# Fitting a nanobody to dihydrofolate reductase

A histidine on a loop of dihydrofolate reductase from Agromyces sp. Leaf222 marked this site, touching both CDR1 and CDR3 of the starting nanobody. Nearby lay a largely hydrophobic pocket and a loop bearing an aspartate. All structures and outcomes here were computed, and none was measured.

Target sequence: MGLVWAEAEGGVIGRDGGMPWHVPEDLAHFKAVTLGAPVVMGRKTWDSLNPRFRPLPGRRNVVVTRQAGWAVEGADAAASVDEALALVGDVDRVWVIGGSELFGSTLALADRLEVTELRHADGAFRPADGDVLAPPVGPEFEPTRGDEHTSASGIRYRFVTYRRP

Starting nanobody: QVQLVESGGGLVQPGGRLRLSCAASGFNFNAWLMQWYRQSPGTERELVAAISPGGSTTDYGDSVKGRFTISRDNAKTTVYLEMNSLKPEDTATYYCSASNKFQEYWGRGTQVTVSS

In silico complex, binder last:
């Protein structure tokens, strides 16, 4: 099981009810990492997708929610992460794509994290009150950091793969 | 269906002012980053301004800092661009864009021409 997210300096993954940045290269990276594999998400993440263009194409979409009787065309519902994993069955890779609660509850089960690290020169993305934070990644994960690039939007970014040794 | 409809473009003299609007529908507007981009003929699109879903964080292209202001009205699902001290170099098609981690959408654009 893998987790995939983008975070700014200090671990910020959300602000004001969403993401305060756009890095087109990260959108492409997210697609490249997840395409062809099942994706597991919380109800809030599902609700953030455009209703007309969900499920995310080319991927089995599984929504984890405690809401009894929740069902929607295009996604499988699961009451827990364990149920979600049982639904997808014996597959090479499953990706948890958000939100923060699901990242926090699944981190201990993950063997791979695909993290995009973002930085704004003016510090605009540093933590502020009310921000949503990524789960802390401990020393049990070994990072491989890619080169830093600058997005077309002027934001600096790099891709980091974390693996359990 | 996602719709982003820009308005408020036109012809204006150097030093003038314009206010662009982008009316949005068909998605959960309050959870999405809203942006303005612009493109002149023969150039790539460039970021003009961005505003976080709740409006607390803004970002601007270097060439427009201090002259342009982005804002949003989440109750009206509309994003605005106040353009002051306009220069001939600001002449472009201005595009409204919406994005999150997974998806992005673009409007058709509105023309701004700064000329005497």
């Amino acid at each position: 099981m893998g987790l995939v997210w983008a975070e700014a300096e200090g671990g910020v993954i959300g602000r004001d009810g969403g993401m305060p940045w756009h890095v087109p290269e990260d959108l492409a990276h997210f697609k490249a990492v997840t395409l062809g594999a099942p994706v597991v998400m919380g109800r809030k993440t599902w609700d953030s997708l455009n209703p007309r263009f969900r499920p995310l194409p080319g991927r089995r979409n599984v929504v984890v929610t405690r809401q009894a009787g929740w069902a929607v065309e295009g996604a499988d519902a699961a009451a827990s992460v364990d149920e979600a994993l049982a639904l997808v069955g014996d597959v090479d890779r499953v990706w948890v794509i958000g939100g923060s609660e699901l990242f926090g509850s699944t981190l201990a089960l993950a063997d791979r994290l695909e993290v995009t690290e973002l930085r704004h020169a003016d510090g605009a993305f540093r933590p502020a009150d009310g921000d949503v934070l990524a789960p802390p990644v401990g020393p049990e994960f070994e990072p491989t950091r890619g080169d830093e690039h600058t997005s077309a939007s002027g934001i600096r970014y790099r891709f980091v793969t974390y693996r359990r040794p | 269906q996602v719709q982003l409809v820009e308005s408020g473009g036109g012809l204006v003299q150097p030093g003038g002012r314009l206010r662009l609007s982008c009316a949005a529908s068909g998605f959960n507007f309050n959870a999405w980053l809203m942006q303005w981009y612009r493109q002149s003929p023969g150039t790539e699109r460039e970021l003009v301004a961005a505003i976080s879903p709740g409006g607390s964080t803004t970002d601007y292209g270097d060439s427009v800092k201090g002259r342009f202001t982005i804002s949003r009205d989440n109750a009206k699902t509309t994003v605005y661009l106040e353009m002051n001290s306009l220069k001939p170099e600001d002449t472009a098609t201005y595009y409204c864009s919406a994005s999150n981690k997974f998806q992005e959408y673009w409007g058709r654009g509105t023309q701004v021409t700064v000329s005497s």

Numbering is sequential along each chain, with no antibody scheme applied. Every substitution was in the nanobody, and each mutant was compared with the parent sequence, the best design at that point.

## 1. F102I

F102 in CDR3 sat in the pocket lined by target F30, T45, L49 and I97. With isoleucine there, the mutant ranked lower. It could not be placed reliably on the target, so its contacts are unknown. A shorter, branched side chain probably fitted less well than the flat ring.

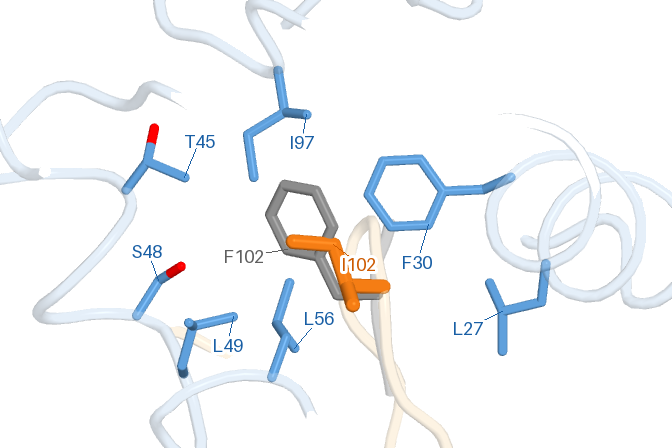
F102I, with the old side chain in gray, the new in orange, and target residues including F30, T45, L49 and I97 in blue. In every panel, a dashed line is a polar contact in that particular model; only those that persist from model to model count as bonds in the text.

## 2. Y105I

Y105 in CDR3 hydrogen-bonded to target N50 and rested against N50 and F53. Isoleucine improved predicted binding and was carried forward. I105 touched only N50, while in CDR2, G54 gained a hydrogen bond to target D16 and T57 lost its bond to target R15. The tyrosine seemed dispensable, though these contacts do not explain the gain.

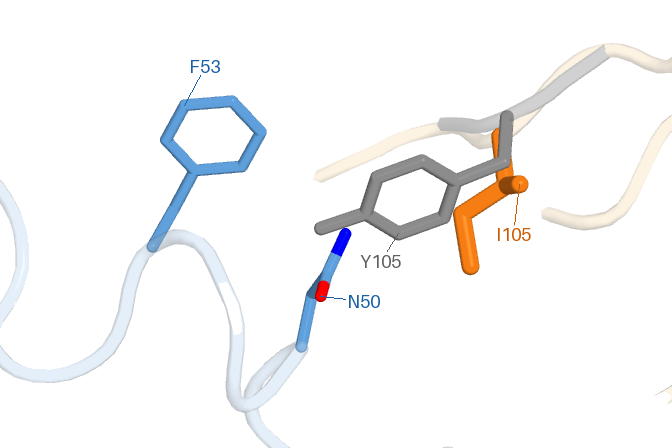
Y105I beside target N50 and F53.

## 3. L33N

In CDR1, L33 lay against target P20, W21 and H22. The asparagine mutant ranked higher and became the parent sequence. N33 hydrogen-bonded to the backbone of target M19, and the nanobody's Y37 gained a hydrogen bond to H22. An amide may suit this loop because it can pair with exposed backbone groups, which leucine's side chain cannot.

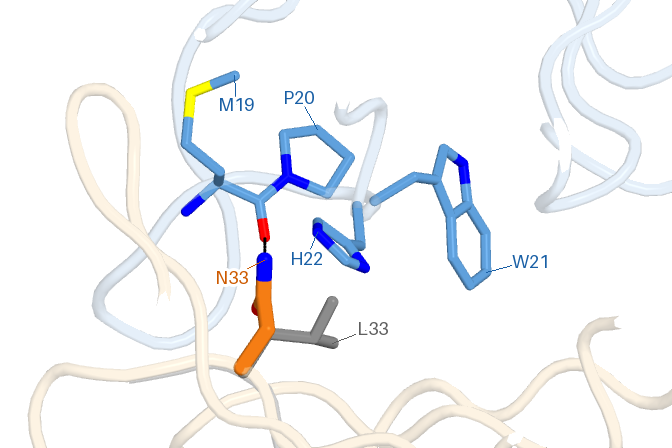
L33N with target M19, P20, W21 and H22.

## 4. F102G

This substitution removed the side chain lying against target F30, T45, L49 and I97. Predicted binding was greatly reduced, and no dependable arrangement of the complex emerged. Glycine would leave the pocket empty and might also loosen CDR3.

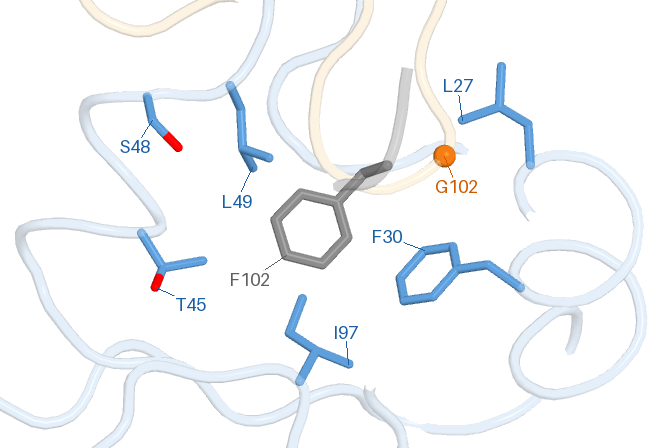
F102G amid target F30, T45, L49 and I97.

## 5. D59Y

D59 in CDR2 leaned on target H120 and hydrogen-bonded to it. Tyrosine left predicted binding essentially unchanged, and the parent sequence stayed. Y59 bonded to the backbone of target A152 and touched S153 and G154, apparently trading one set of contacts for another of similar worth.

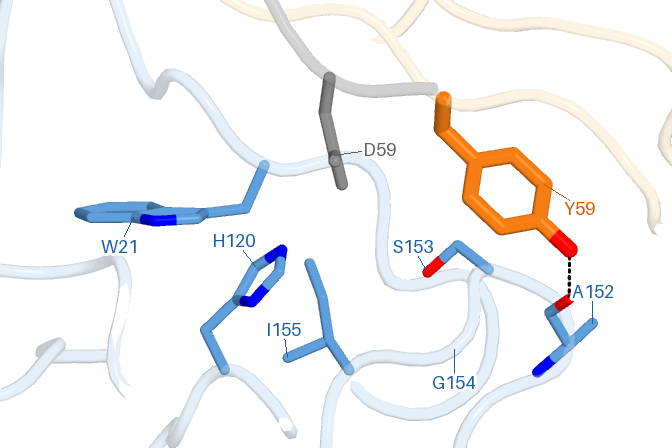
D59Y near target H120, A152, S153 and G154.

## 6. G54S

G54 in CDR2 used its backbone to hydrogen-bond with target D16. The serine mutant ranked about level with the parent sequence and was not kept. S54 only grazed D16, but the nanobody's L47 reached target A152 and its S99 bonded to target H22, perhaps offsetting the loss.

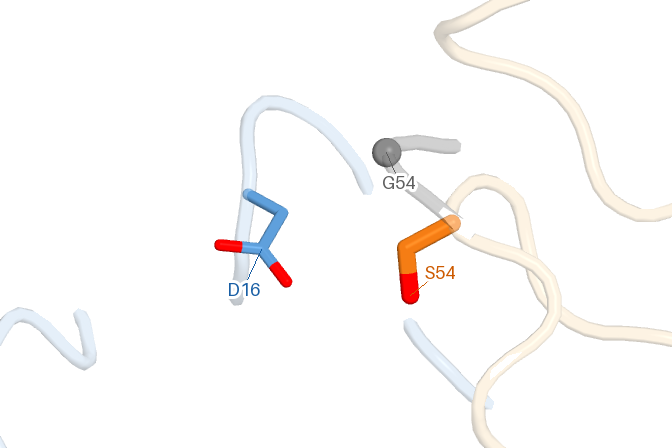
G54S next to target D16.

## 7. E104T

E104 in CDR3 hydrogen-bonded to target H22 and lay against L27. The threonine mutant was predicted to bind worse. T104 lost that bond and scarcely reached L27, suggesting that glutamate's length, its charge or both mattered here.

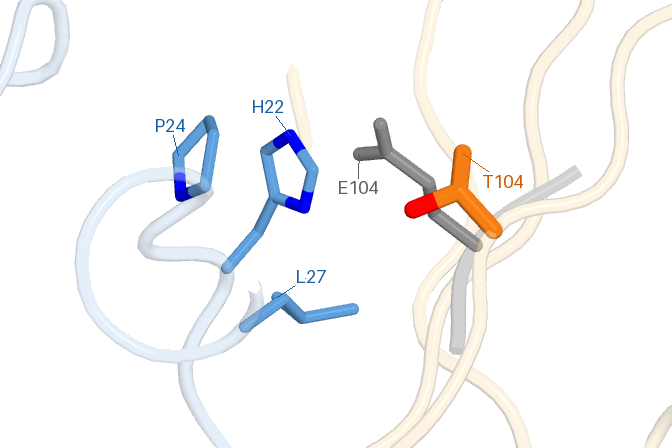
E104T with target H22, P24 and L27.

## 8. S99R

S99 in CDR3 rested against target H22. Arginine in its place lowered the ranking. R99 touched target P24 and L27 as well as H22, but the nanobody's Q35 and Y37 lost contacts with that histidine. The long side chain probably crowded out useful neighbors.

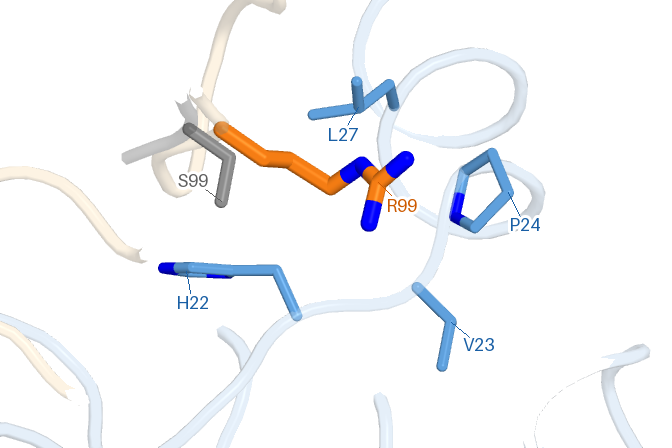
S99R alongside target H22, V23, P24 and L27.

## 9. S56E

In CDR2, S56 hydrogen-bonded to target D16 through both backbone and side chain. Predicted binding fell with glutamate. The backbone bond survived, but the hydroxyl's bond was gone and a negative charge now sat close to D16, making repulsion a likely cause.

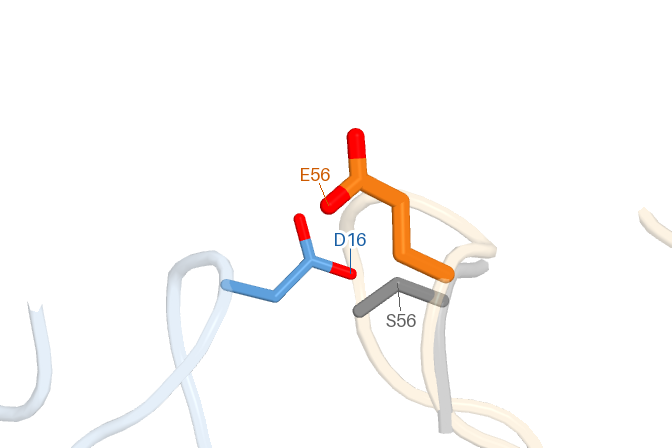
S56E beside target D16.

## 10. S97R

S97, at the base of CDR3, only brushed target H22. The arginine mutant ranked far lower. R97 made little contact with target H22 or L27, while the nanobody's Y37 and E104 both lost their hydrogen bonds to H22. Its bulk and positive charge may have disrupted that polar network.

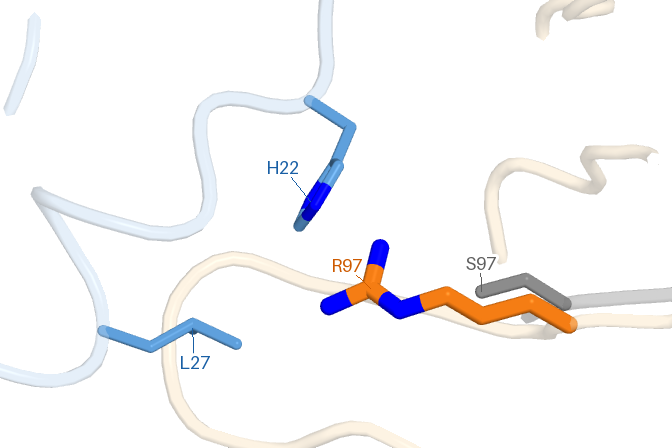
S97R with target H22 and L27.

## 11. T57I

T57 in CDR2 made only glancing contact with target R15 and D16. The isoleucine mutant was predicted to bind better and became the new parent sequence. I57 settled against target A124 and F125, and the nanobody's N33 gained contact with target W21 and H22. Covering a nonpolar patch plausibly outweighed the hydrogen bonds lost elsewhere, to target S48 and D16.

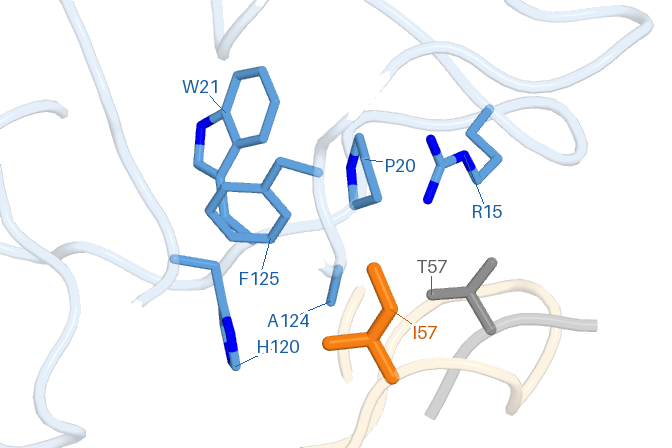
T57I among target R15, W21, A124 and F125.

## 12. E104M

In this parent sequence, E104 lay against target L27 and no longer bonded to H22. Methionine sharply reduced predicted binding. M104 touched both H22 and L27, so the contacts do not readily explain the drop. Together with E104T, the result suggests that the carboxylate mattered beyond simple reach.

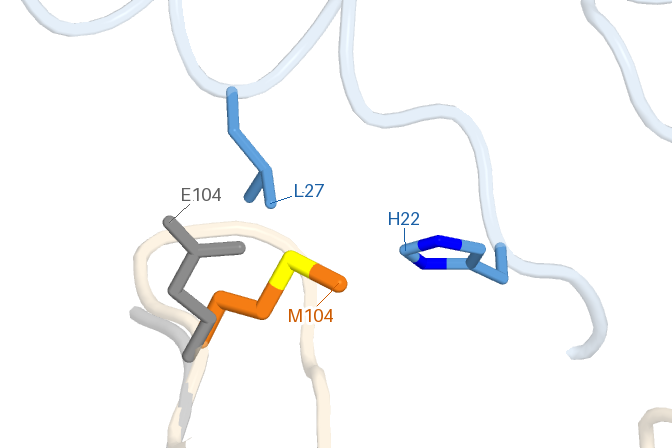
E104M near target H22 and L27.

## 13. F102M

Here a flexible methionine replaced the ring held among target F30, T45, L49 and I97. The mutant ranked below the parent sequence. M102 kept F30, T45 and L49 but lost I97, probably filling the pocket less completely than phenylalanine.

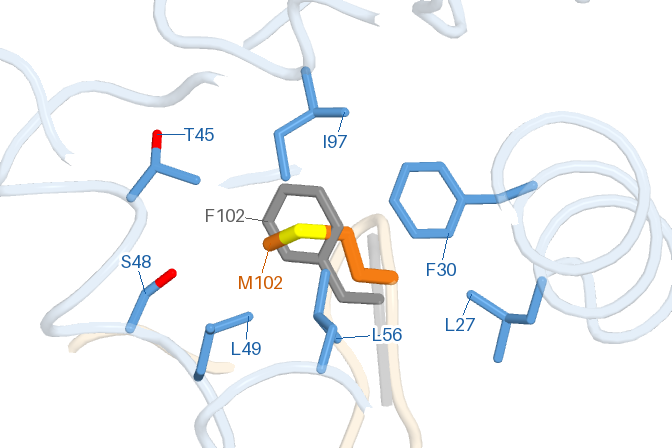
F102M with target F30, T45, L49 and I97.

## 14. N100M

N100 in CDR3 hydrogen-bonded to the backbone of target S48. With methionine, the nanobody was predicted to bind much worse. M100 touched target G18 and S48 without that bond, and the nanobody's Q103 lost its bond to the backbone of target F53. The asparagine may have helped hold CDR3 in position.

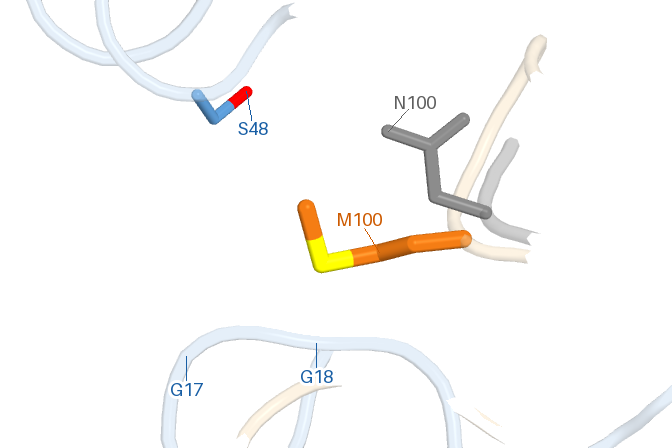
N100M beside target G17, G18 and S48.

## 15. F102W

Tryptophan took the place of the phenylalanine that touched target F30, T45, L49 and I97. Predicted binding was reduced. W102 retained all those partners and added a hydrogen bond to the backbone of I97, so the contacts leave the loss unexplained. The larger ring may have been a strained fit.

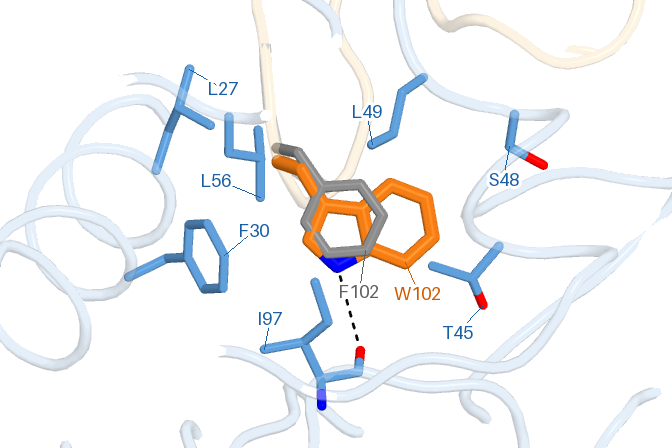
F102W among target F30, T45, L49 and I97.

## The final design

The best design carried Y105I+L33N+T57I. It ranked far higher than the starting nanobody, and its interface was predicted with confidence.

Final sequence: QVQLVESGGGLVQPGGRLRLSCAASGFNFNAWNMQWYRQSPGTERELVAAISPGGSITDYGDSVKGRFTISRDNAKTTVYLEMNSLKPEDTATYYCSASNKFQEIWGRGTQVTVSS

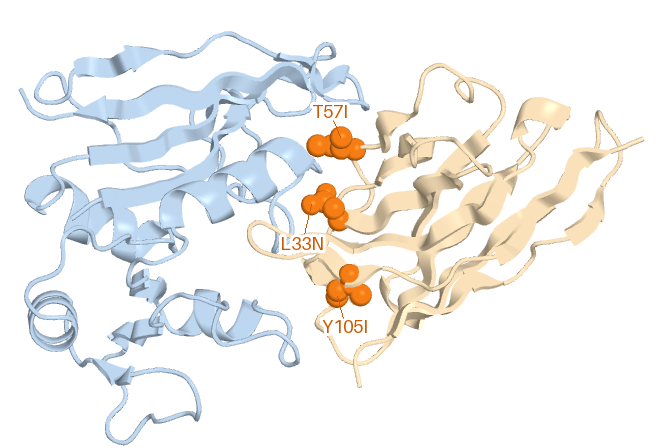
The final complex, with the target in pale blue, the nanobody in pale orange and the side chains of N33, I57 and I105 as orange spheres.

## What this target wants from a binder

The predictions favor a CDR3 with phenylalanine at 102, seated among target F30, T45, L49 and I97. Smaller, more flexible and larger replacements all ranked lower. Around it, they favor asparagine at 100, bonded to the backbone of target S48, glutamate at 104, and isoleucine over tyrosine at 105.

In the other loops, they favor an amide at 33 for the backbone of target M19 and W21, and a hydrophobic side chain at 57 for target A124 and F125. Nanobody positions 54 and 59 each tolerated the substitution tried.

They argue against arginine at 97 or 99 beside target H22, a negative charge at 56 beside target D16, and methionine in place of the polar residues at 100 and 104. Touching more of the target did not by itself improve predicted binding.